# Antibody Fv designs against ErpA

Target, the iron-sulfur cluster insertion protein ErpA from Syntrophus: MMILDVTEKADAAIRQFLENRTGSSTIRILRQNALGPGLAMVIDEPGEKDLTVTVRNIVFAINRDLLNKARPIRIDFVEYGGRKGFLLTSSLPTGGCG

Starting Fv: VH: EVQLVQSGAEVKKPGESLKISCKGSGYSSLNDYIGWVRQMPGKGLEWMGIINPVNSVTRYSPSFQGQVTISADKSISTAYLQWSSLKASDTAMYYCARNDNPINFSEEYDYWGQGTLVTVSS VL: QSVLTQPPSVSGAPGQRVTISCTGSSSNIGDGNYVHWYQQLPGTAPKLLIYGDKKRPSGVPDRFSGSKSGTSASLAITGLQSEDEADYYCQSGDHSLNVLVFGGGTKLTVL

A model of the two together, with the target as the first chain:
Amino acid sequence: MMILDVTEKADAAIRQFLENRTGSSTIRILRQNALGPGLAMVIDEPGEKDLTVTVRNIVFAINRDLLNKARPIRIDFVEYGGRKGFLLTSSLPTGGCG
Amino acid sequence: EVQLVQSGAEVKKPGESLKISCKGSGYSSLNDYIGWVRQMPGKGLEWMGIINPVNSVTRYSPSFQGQVTISADKSISTAYLQWSSLKASDTAMYYCARNDNPINFSEEYDYWGQGTLVTVSS
Amino acid sequence: QSVLTQPPSVSGAPGQRVTISCTGSSSNIGDGNYVHWYQQLPGTAPKLLIYGDKKRPSGVPDRFSGSKSGTSASLAITGLQSEDEADYYCQSGDHSLNVLVFGGGTKLTVL
């Protein structure tokens, strides 16, 4: 079973965002604070306790302890209500709606 | 390009209701969110709460839970901050702020509205 | 008292270096959350100055820099200019409350 499943749509969308920047090309996966216990992506260098996973030549980093709680993680790029965005799903409990 | 335009200044009496708005251009992402920030005269910034305007999921600071209502109308790219009964202590500047970064989501506010001054006096 | 503690004021002469501290706790800065900094010029809305601890948005000069260690973060301003006179706020998430929090703010005066 893959630890991290990145759909083709998500891969394409990530490449589009990375295309126009300099510096780090690593995608960190982090736990959110304000919008509940979901996951989010940030463009940043890996942290000291991060594991890295390469999917189709994109490097993803995630804290080892978070990965153990959240695996398997799926990253998709979806359209809902006329808006586009990333949807990260995982084994983490879904928090209450805020 | 993201711009946030807030409704104009308000002068109200205690006990009146009020709904102020924050209209954004380019609500283009499911990962965008709008926050509301209070600044009382001569004081610092206070985080009031946040809304994802696509799914209406909201979270409030404990200090503001039950004191205001945050809402959004995604069809016109607008978030709202609302009081059912204003108090003199609600006199403050209110900013909306946004993160327009679907892949660089580290919970910062990179776009800010110009502010809406609310004055509540008898 | 704010969750993130900043000195109420700092001052410096033109050309000098100043630092502004932001002290949190294990549930916010100490939990590895990013720290962001905002500049608020007199009579204006805040603007993002530093994000992700040390990253600068386009248009922010490199004389502004951020750092983080333990439960504290710091904003440094070198080559101080009169137009830097403003209020500065740090911001982080707090996972114990599932909220965002601002520091109390620091007024920078340029002598």

The site had three main parts: a loop at Asn33 to Leu35, a stretch from Ala40 to Asp44 with nearby Phe17, and the strands spanning Val78 to Leu87. Both antibody chains met the loop, CDR-H3 lay along the middle stretch, and CDR-H1 reached the strands.

Numbering is sequential along each chain. Antibody residues carry VH or VL, and unlabelled residues belong to ErpA. Every structure and binding outcome here was predicted by computer, not measured.

## The Asn33 loop and its surroundings

The first design combined VH Ser28Thr + VL Asn98Asp + VL Val99Leu. The serine had only grazed Arg83, and the VL pair the Asn33 loop. The ranking hardly moved, so the starting Fv remained the working design. VL Asp98 formed a salt bridge with Arg31, perhaps too exposed to water to add much.

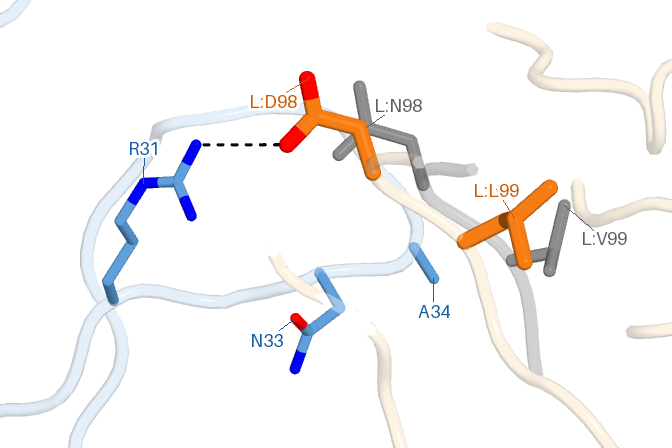
VL Asn98Asp + VL Val99Leu near Arg31, Asn33 and Ala34, with old side chains gray, new ones orange and target residues blue. Throughout, dashed lines are the polar contacts of just the one model drawn; a bond that most other predictions lack is treated as absent in the text.

VH Pro102Ser + VH Phe105Tyr + VL Tyr34His changed three contacts. The proline had rested on Phe17 and the phenylalanine on Gln32, while the tyrosine hydrogen-bonded to Arg28 and Asp44 and covered Leu30 and Val42. The modelled interaction got weaker. VH Tyr105 kept the old contacts, but VH Ser102 left Phe17 and VL His34 retained only the Asp44 bond. Lost nonpolar packing was a likely cause.

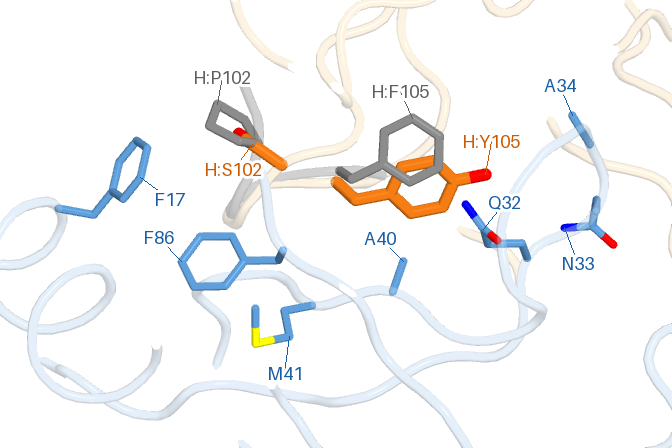
VH Phe105Tyr + VH Pro102Ser with Phe17, Gln32, Ala40 and Met41.

In VH Ile50Asn + VL Asp94Lys, the isoleucine had packed against Ala34 and the aspartate had brushed Asn33. This design ranked far worse. No reliable pose emerged, so contacts could not explain the drop.

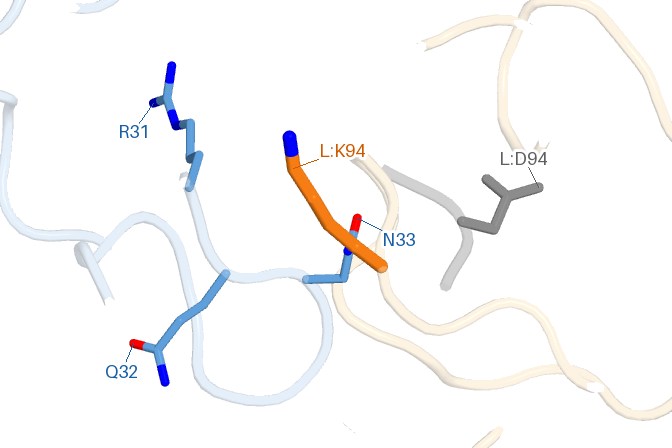
VL Asp94Lys, laid onto the earlier pose, beside Arg31, Gln32 and Asn33.

VH Ile50Leu + VL Gly93Ala + VL Asp94Arg changed the same two residues and a glycine that also lightly touched Asn33. The modelled interaction became much weaker, again without a dependable pose. Since leucine preserved hydrophobicity, the repeated charge reversal near Arg31 was a plausible cause, though altered shape at the other positions could also have mattered.

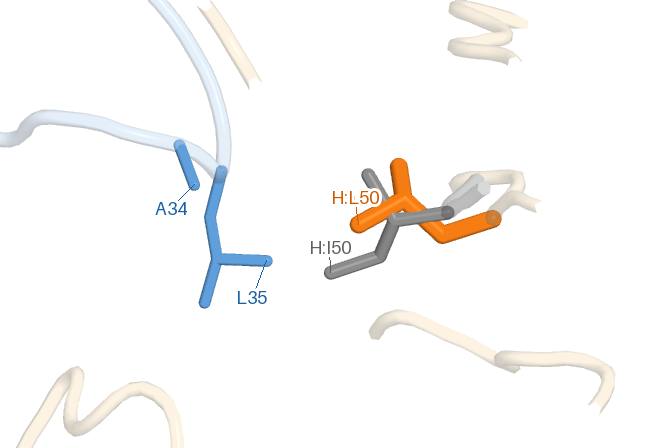
VH Ile50Leu beside Ala34 and Leu35.

Next came VH Val57Tyr + VH Thr58Asn + VH Asn104Val. The valine had skimmed Leu35, the threonine had no stable contact, and the asparagine had hydrogen-bonded to the Ile43 backbone. The design ranked about level and was not kept. VH Tyr57 lay against Leu35 and Gly36, and VH Val104 against Ala40 and Phe86. This packing may have offset the lost hydrogen bonds to Ile43 and Ala34.

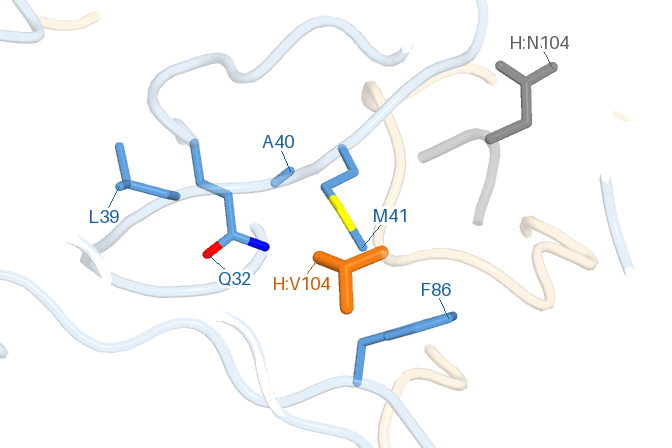
VH Asn104Val near Ala40, Met41 and Phe86, with the old binder laid onto the new pose.

VH Ile50Met + VH Glu107Thr + VL Asp94Lys altered the contacts with Ala34 and Asn33, now including a glutamate that hydrogen-bonded to both backbones and to the Asn33 side chain. It ranked far worse and could not be placed with confidence. Threonine was probably too short for those bonds, but the other two positions had already fared as badly without it.

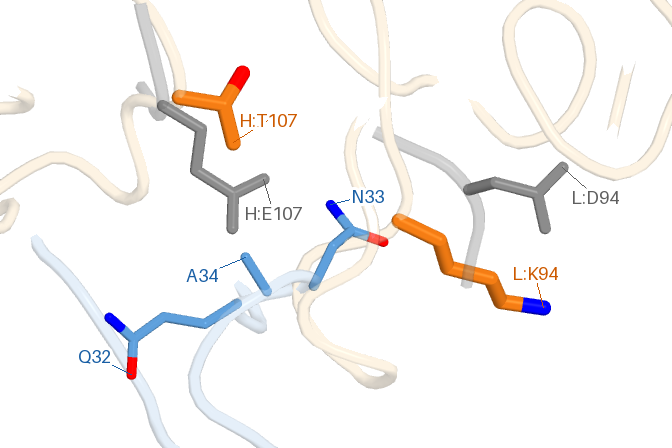
VH Glu107Thr + VL Asp94Lys, laid onto the earlier pose, with Gln32, Asn33 and Ala34.

VH Arg59Gln + VH Glu107Leu replaced that glutamate and an arginine that had packed against Ala34 and bonded to its backbone. The modelled interaction weakened. VH Gln59 rested on Ala34 and Leu35, VH Leu107 scarcely reached Ala34, and neither hydrogen-bonded to the loop. A leucine side chain cannot accept bonds from backbone amides as a carboxylate can, which probably contributed.

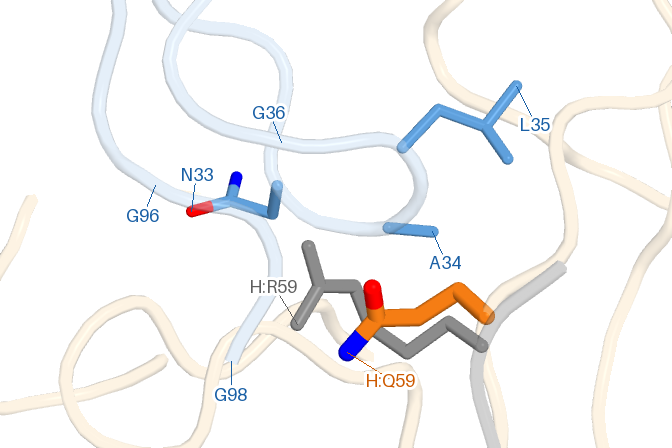
VH Arg59Gln beside Asn33, Ala34 and Leu35.

## CDR-H3 and the Met41 strand

VH Val54Tyr + VH Asn104Asp replaced a valine lying on Tyr80 and Arg83 and the asparagine bonded to Ile43. It ranked better and became the working design. VH Asp104 kept that bond, packed against Ile43 and added a backbone hydrogen bond with Met41. VH Tyr54 lay on Arg83, which gained a salt bridge from VH Asp32. Closer pairing with the strand may have helped, although neither mutation was tested alone.

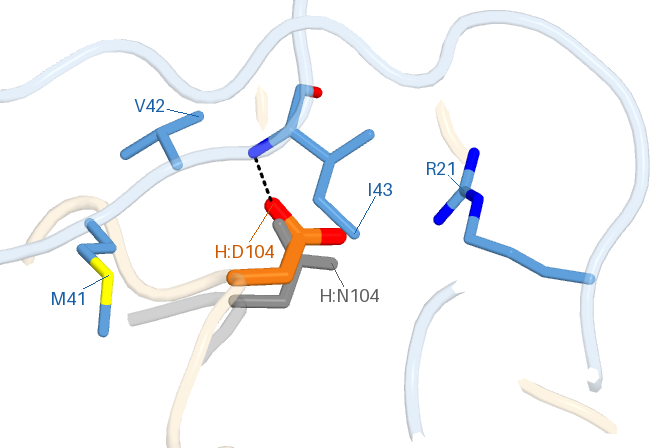
VH Asn104Asp with Arg21, Met41, Val42 and Ile43.

In VH Phe105Lys + VH Ser106Tyr, the phenylalanine had touched Gln32 and Leu35 and paired with the Met41 backbone, while the serine hardly reached Val42. The modelled interaction got stronger, and both mutations were carried forward. VH Lys105 preserved the backbone pairing and met Ala40. VH Tyr106 covered Val42 and hydrogen-bonded to the Ile43 backbone, suggesting that its ring and hydroxyl used a surface beyond serine's reach.

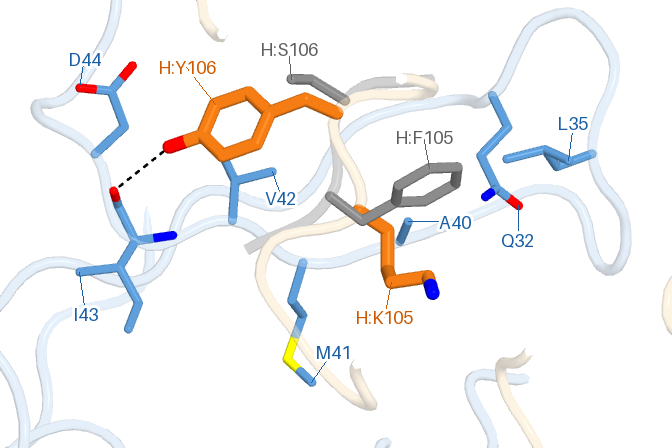
VH Phe105Lys + VH Ser106Tyr along Ala40 to Asp44, with Gln32 and Leu35.

## CDR-H1 and the strands around Lys84

VH Ser28Thr + VH Asn31Phe + VH Val57Asn followed. The serine now hydrogen-bonded to Arg83, the asparagine lay on Gly85 and bonded to the Phe86 backbone, and the valine had no lasting contact. The ranking was essentially unchanged, and the working design stayed. VH Thr28 paired with the Lys84 backbone, while VH Phe31 spread over Val78 and Gly85 to Leu87, apparently trading a hydrogen bond for packing of similar worth.

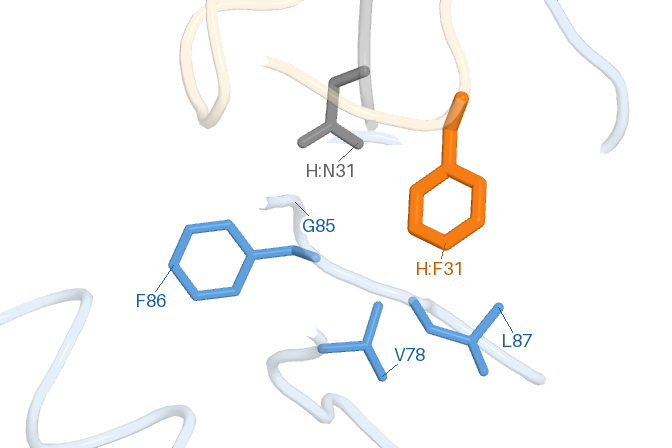
VH Asn31Phe with Val78, Gly85, Phe86 and Leu87.

VH Ser28Thr + VH Ser29Leu changed the serine bonded to Arg83 and its neighbour, which grazed Lys84. This pair ranked worse. Both new residues only brushed Arg83 and Lys84, and VH Leu30 lost Val78. Because the threonine had been tolerated in other designs, the bulkier leucine was the likelier cause, perhaps by shifting the loop.

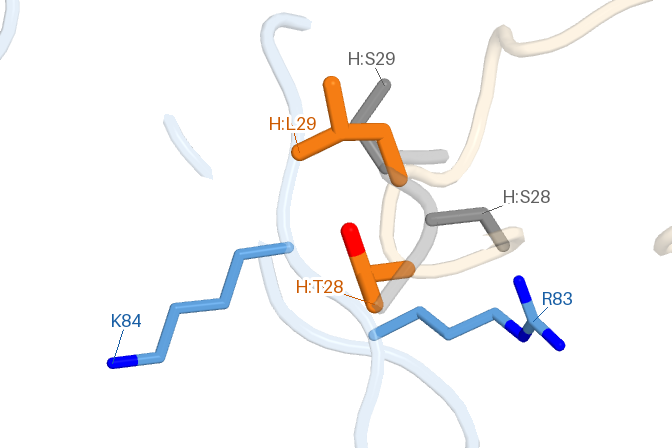
VH Ser28Thr + VH Ser29Leu beside Arg83 and Lys84.

In VH Leu30Tyr + VH Asn31Leu, the original leucine had covered Val78 and Arg83 to Gly85 and paired with the Lys84 backbone, while the asparagine held Gly85 and Phe86. A weaker modelled interaction resulted. VH Tyr30 reached Phe17, VH Leu31 took over the Lys84 pairing, and the Phe86 bond disappeared. The loop seemed to have slipped into a less favorable alignment.

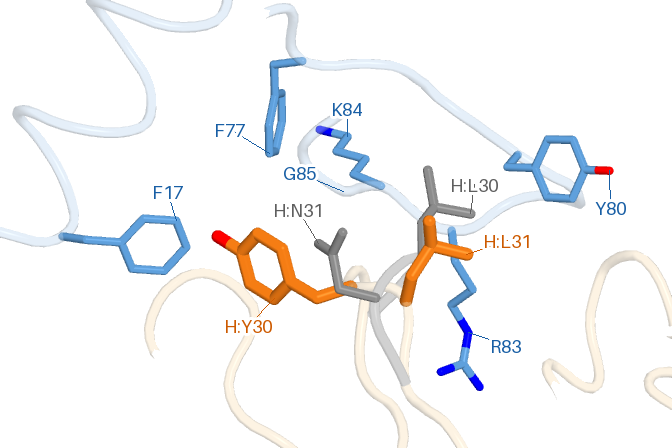
VH Leu30Tyr + VH Asn31Leu near Phe17, Tyr80 and Lys84, with the old binder laid onto the new pose.

VH Ser28Thr + VH Tyr33Pro + VL Gly30Asp replaced the serine at Arg83, a tyrosine on Leu35 and a glycine with no regular partner. The design ranked better, and all three mutations entered the working design. VH Thr28 paired with the Lys84 backbone, VH Pro33 kept Leu35, and VL Asp30 made no steady contact. Elsewhere, VH Tyr54 gained Leu87 and VH Ile103 regained Phe86. The threonine's bond had appeared before without benefit, so proline may have helped by shaping CDR-H1, but its effect was not isolated.

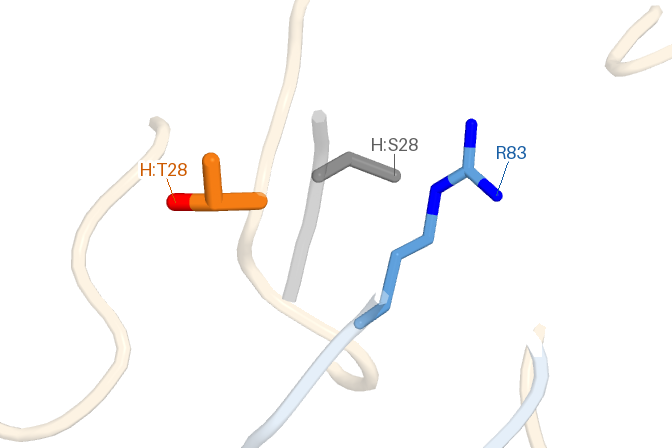
VH Ser28Thr beside Arg83.

## The charged rim at Arg28 and Arg21

VH Thr28Gln + VL Asp31Tyr changed the threonine paired with Lys84 and an aspartate that formed a salt bridge with Arg28 while sitting near Asp50. The modelled interaction got far weaker. VL Tyr31 reached Lys49 and Asn63 but lacked the salt bridge, and CDR-H1 lost its bonds to Lys84 and Phe86. Either loss could have outweighed any relief of repulsion from Asp50.

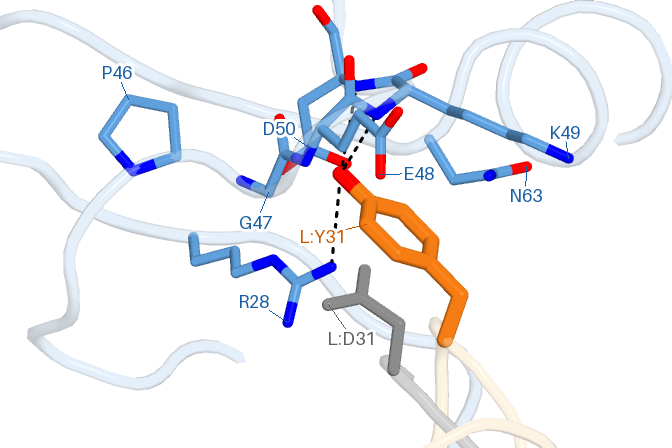
VL Asp31Tyr with Arg28, Lys49, Asp50 and Asn63.

In VH Asp104Gly + VL His95Ser, the aspartate by now had a salt bridge with Arg21 as well as its Ile43 bond, and the histidine's backbone bonded to Asn33. The design ranked far worse. VL Ser95 kept the Asn33 bond, whereas VH Gly104 made only a backbone bond with Met41, and CDR-H1 contacts also fell away. The missing carboxylate and glycine's flexibility were the likeliest reasons.

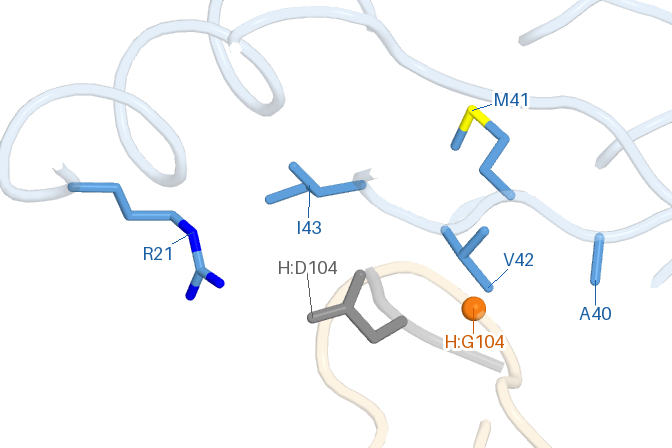
VH Asp104Gly with Arg21, Met41 and Ile43.

## The contacts around Ala34

VH Arg59Asn + VL Leu100His replaced two residues packed against Ala34. The modelled interaction weakened. VH Asn59 bonded to the Ala34 backbone and VL His100 still touched that residue, but more distant contacts with Val78, Phe86 and Leu87 were lost. More polar surroundings may have suited the alanine's methyl group less well.

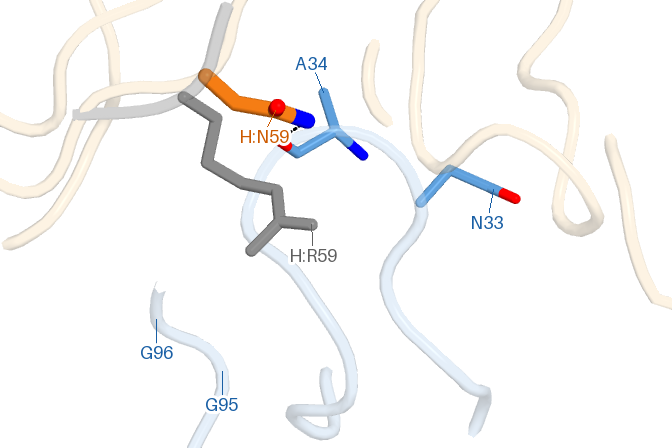
VH Arg59Asn near Asn33, Ala34, Gly95 and Gly96.

VH Arg59Leu + VL Val99Tyr changed the same arginine and a valine at the fringe of Asn33 and Ala34. It ranked about the same and was not adopted. VH Leu59 kept the Ala34 packing, and VL Tyr99 only skimmed Asn33. The arginine's aliphatic stem therefore seemed to matter more than its charge.

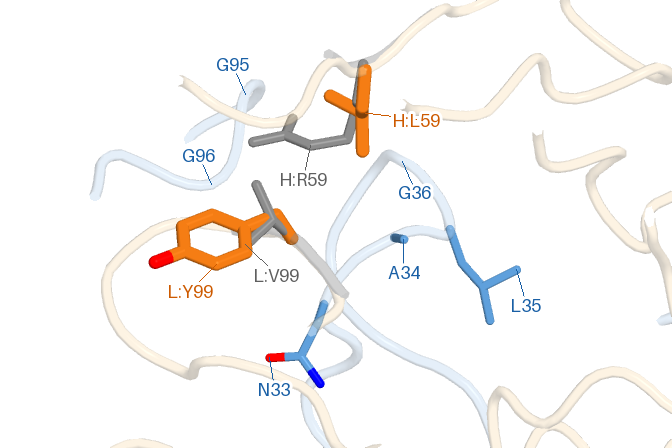
VH Arg59Leu + VL Val99Tyr beside Asn33, Ala34 and Leu35.

## The whole interface

The best design ranked far better than the start and had a confidently predicted interface. It carried VH Ser28Thr + VH Tyr33Pro + VH Val54Tyr + VH Asn104Asp + VH Phe105Lys + VH Ser106Tyr + VL Gly30Asp.

Its sequence: VH: EVQLVQSGAEVKKPGESLKISCKGSGYTSLNDPIGWVRQMPGKGLEWMGIINPYNSVTRYSPSFQGQVTISADKSISTAYLQWSSLKASDTAMYYCARNDNPIDKYEEYDYWGQGTLVTVSS VL: QSVLTQPPSVSGAPGQRVTISCTGSSSNIDDGNYVHWYQQLPGTAPKLLIYGDKKRPSGVPDRFSGSKSGTSASLAITGLQSEDEADYYCQSGDHSLNVLVFGGGTKLTVL

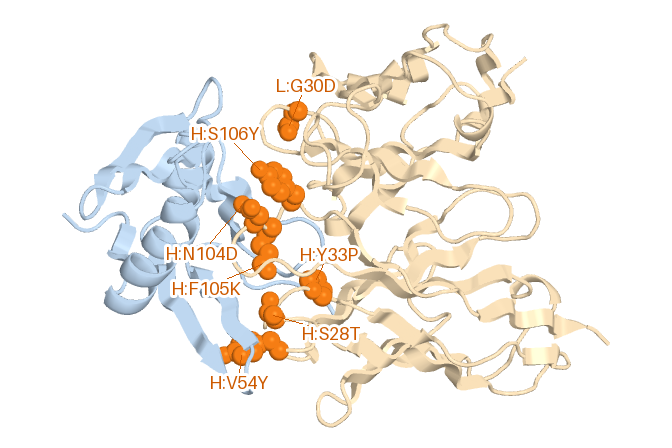
The final complex, with ErpA pale blue, the Fv pale orange and side chains that differ from the start as orange spheres.

The predictions favored a CDR-H3 that followed the Met41 strand. It had nonpolar VH Pro102 and VH Ile103 against Phe17, acidic VH Asp104 by Arg21, backbone pairing from VH Lys105, and VH Tyr106 covering Val42 while bonding to Ile43.

At the Asn33 loop, they favored the carboxylate of VH Glu107, with aliphatic packing around Ala34 from VH Ile50, VL Leu100 and either arginine or leucine at VH position 59. On the flanks, VH Thr28, VH Leu30 and VH Asn31 bonded to the backbone at Lys84 and Phe86, acidic VL Asp31 met Arg28, and aromatic VL Tyr34 bridged Arg28 and Asp44.

The changes to avoid, all inferred from combined mutations, were replacing VH Ile50 while making VL Asp94 basic, putting glycine at VH position 104, removing the acids of VH Glu107 or VL Asp31, and adding bulk at VH positions 29 and 30. Extra packing bought at the cost of existing hydrogen bonds generally brought no predicted gain.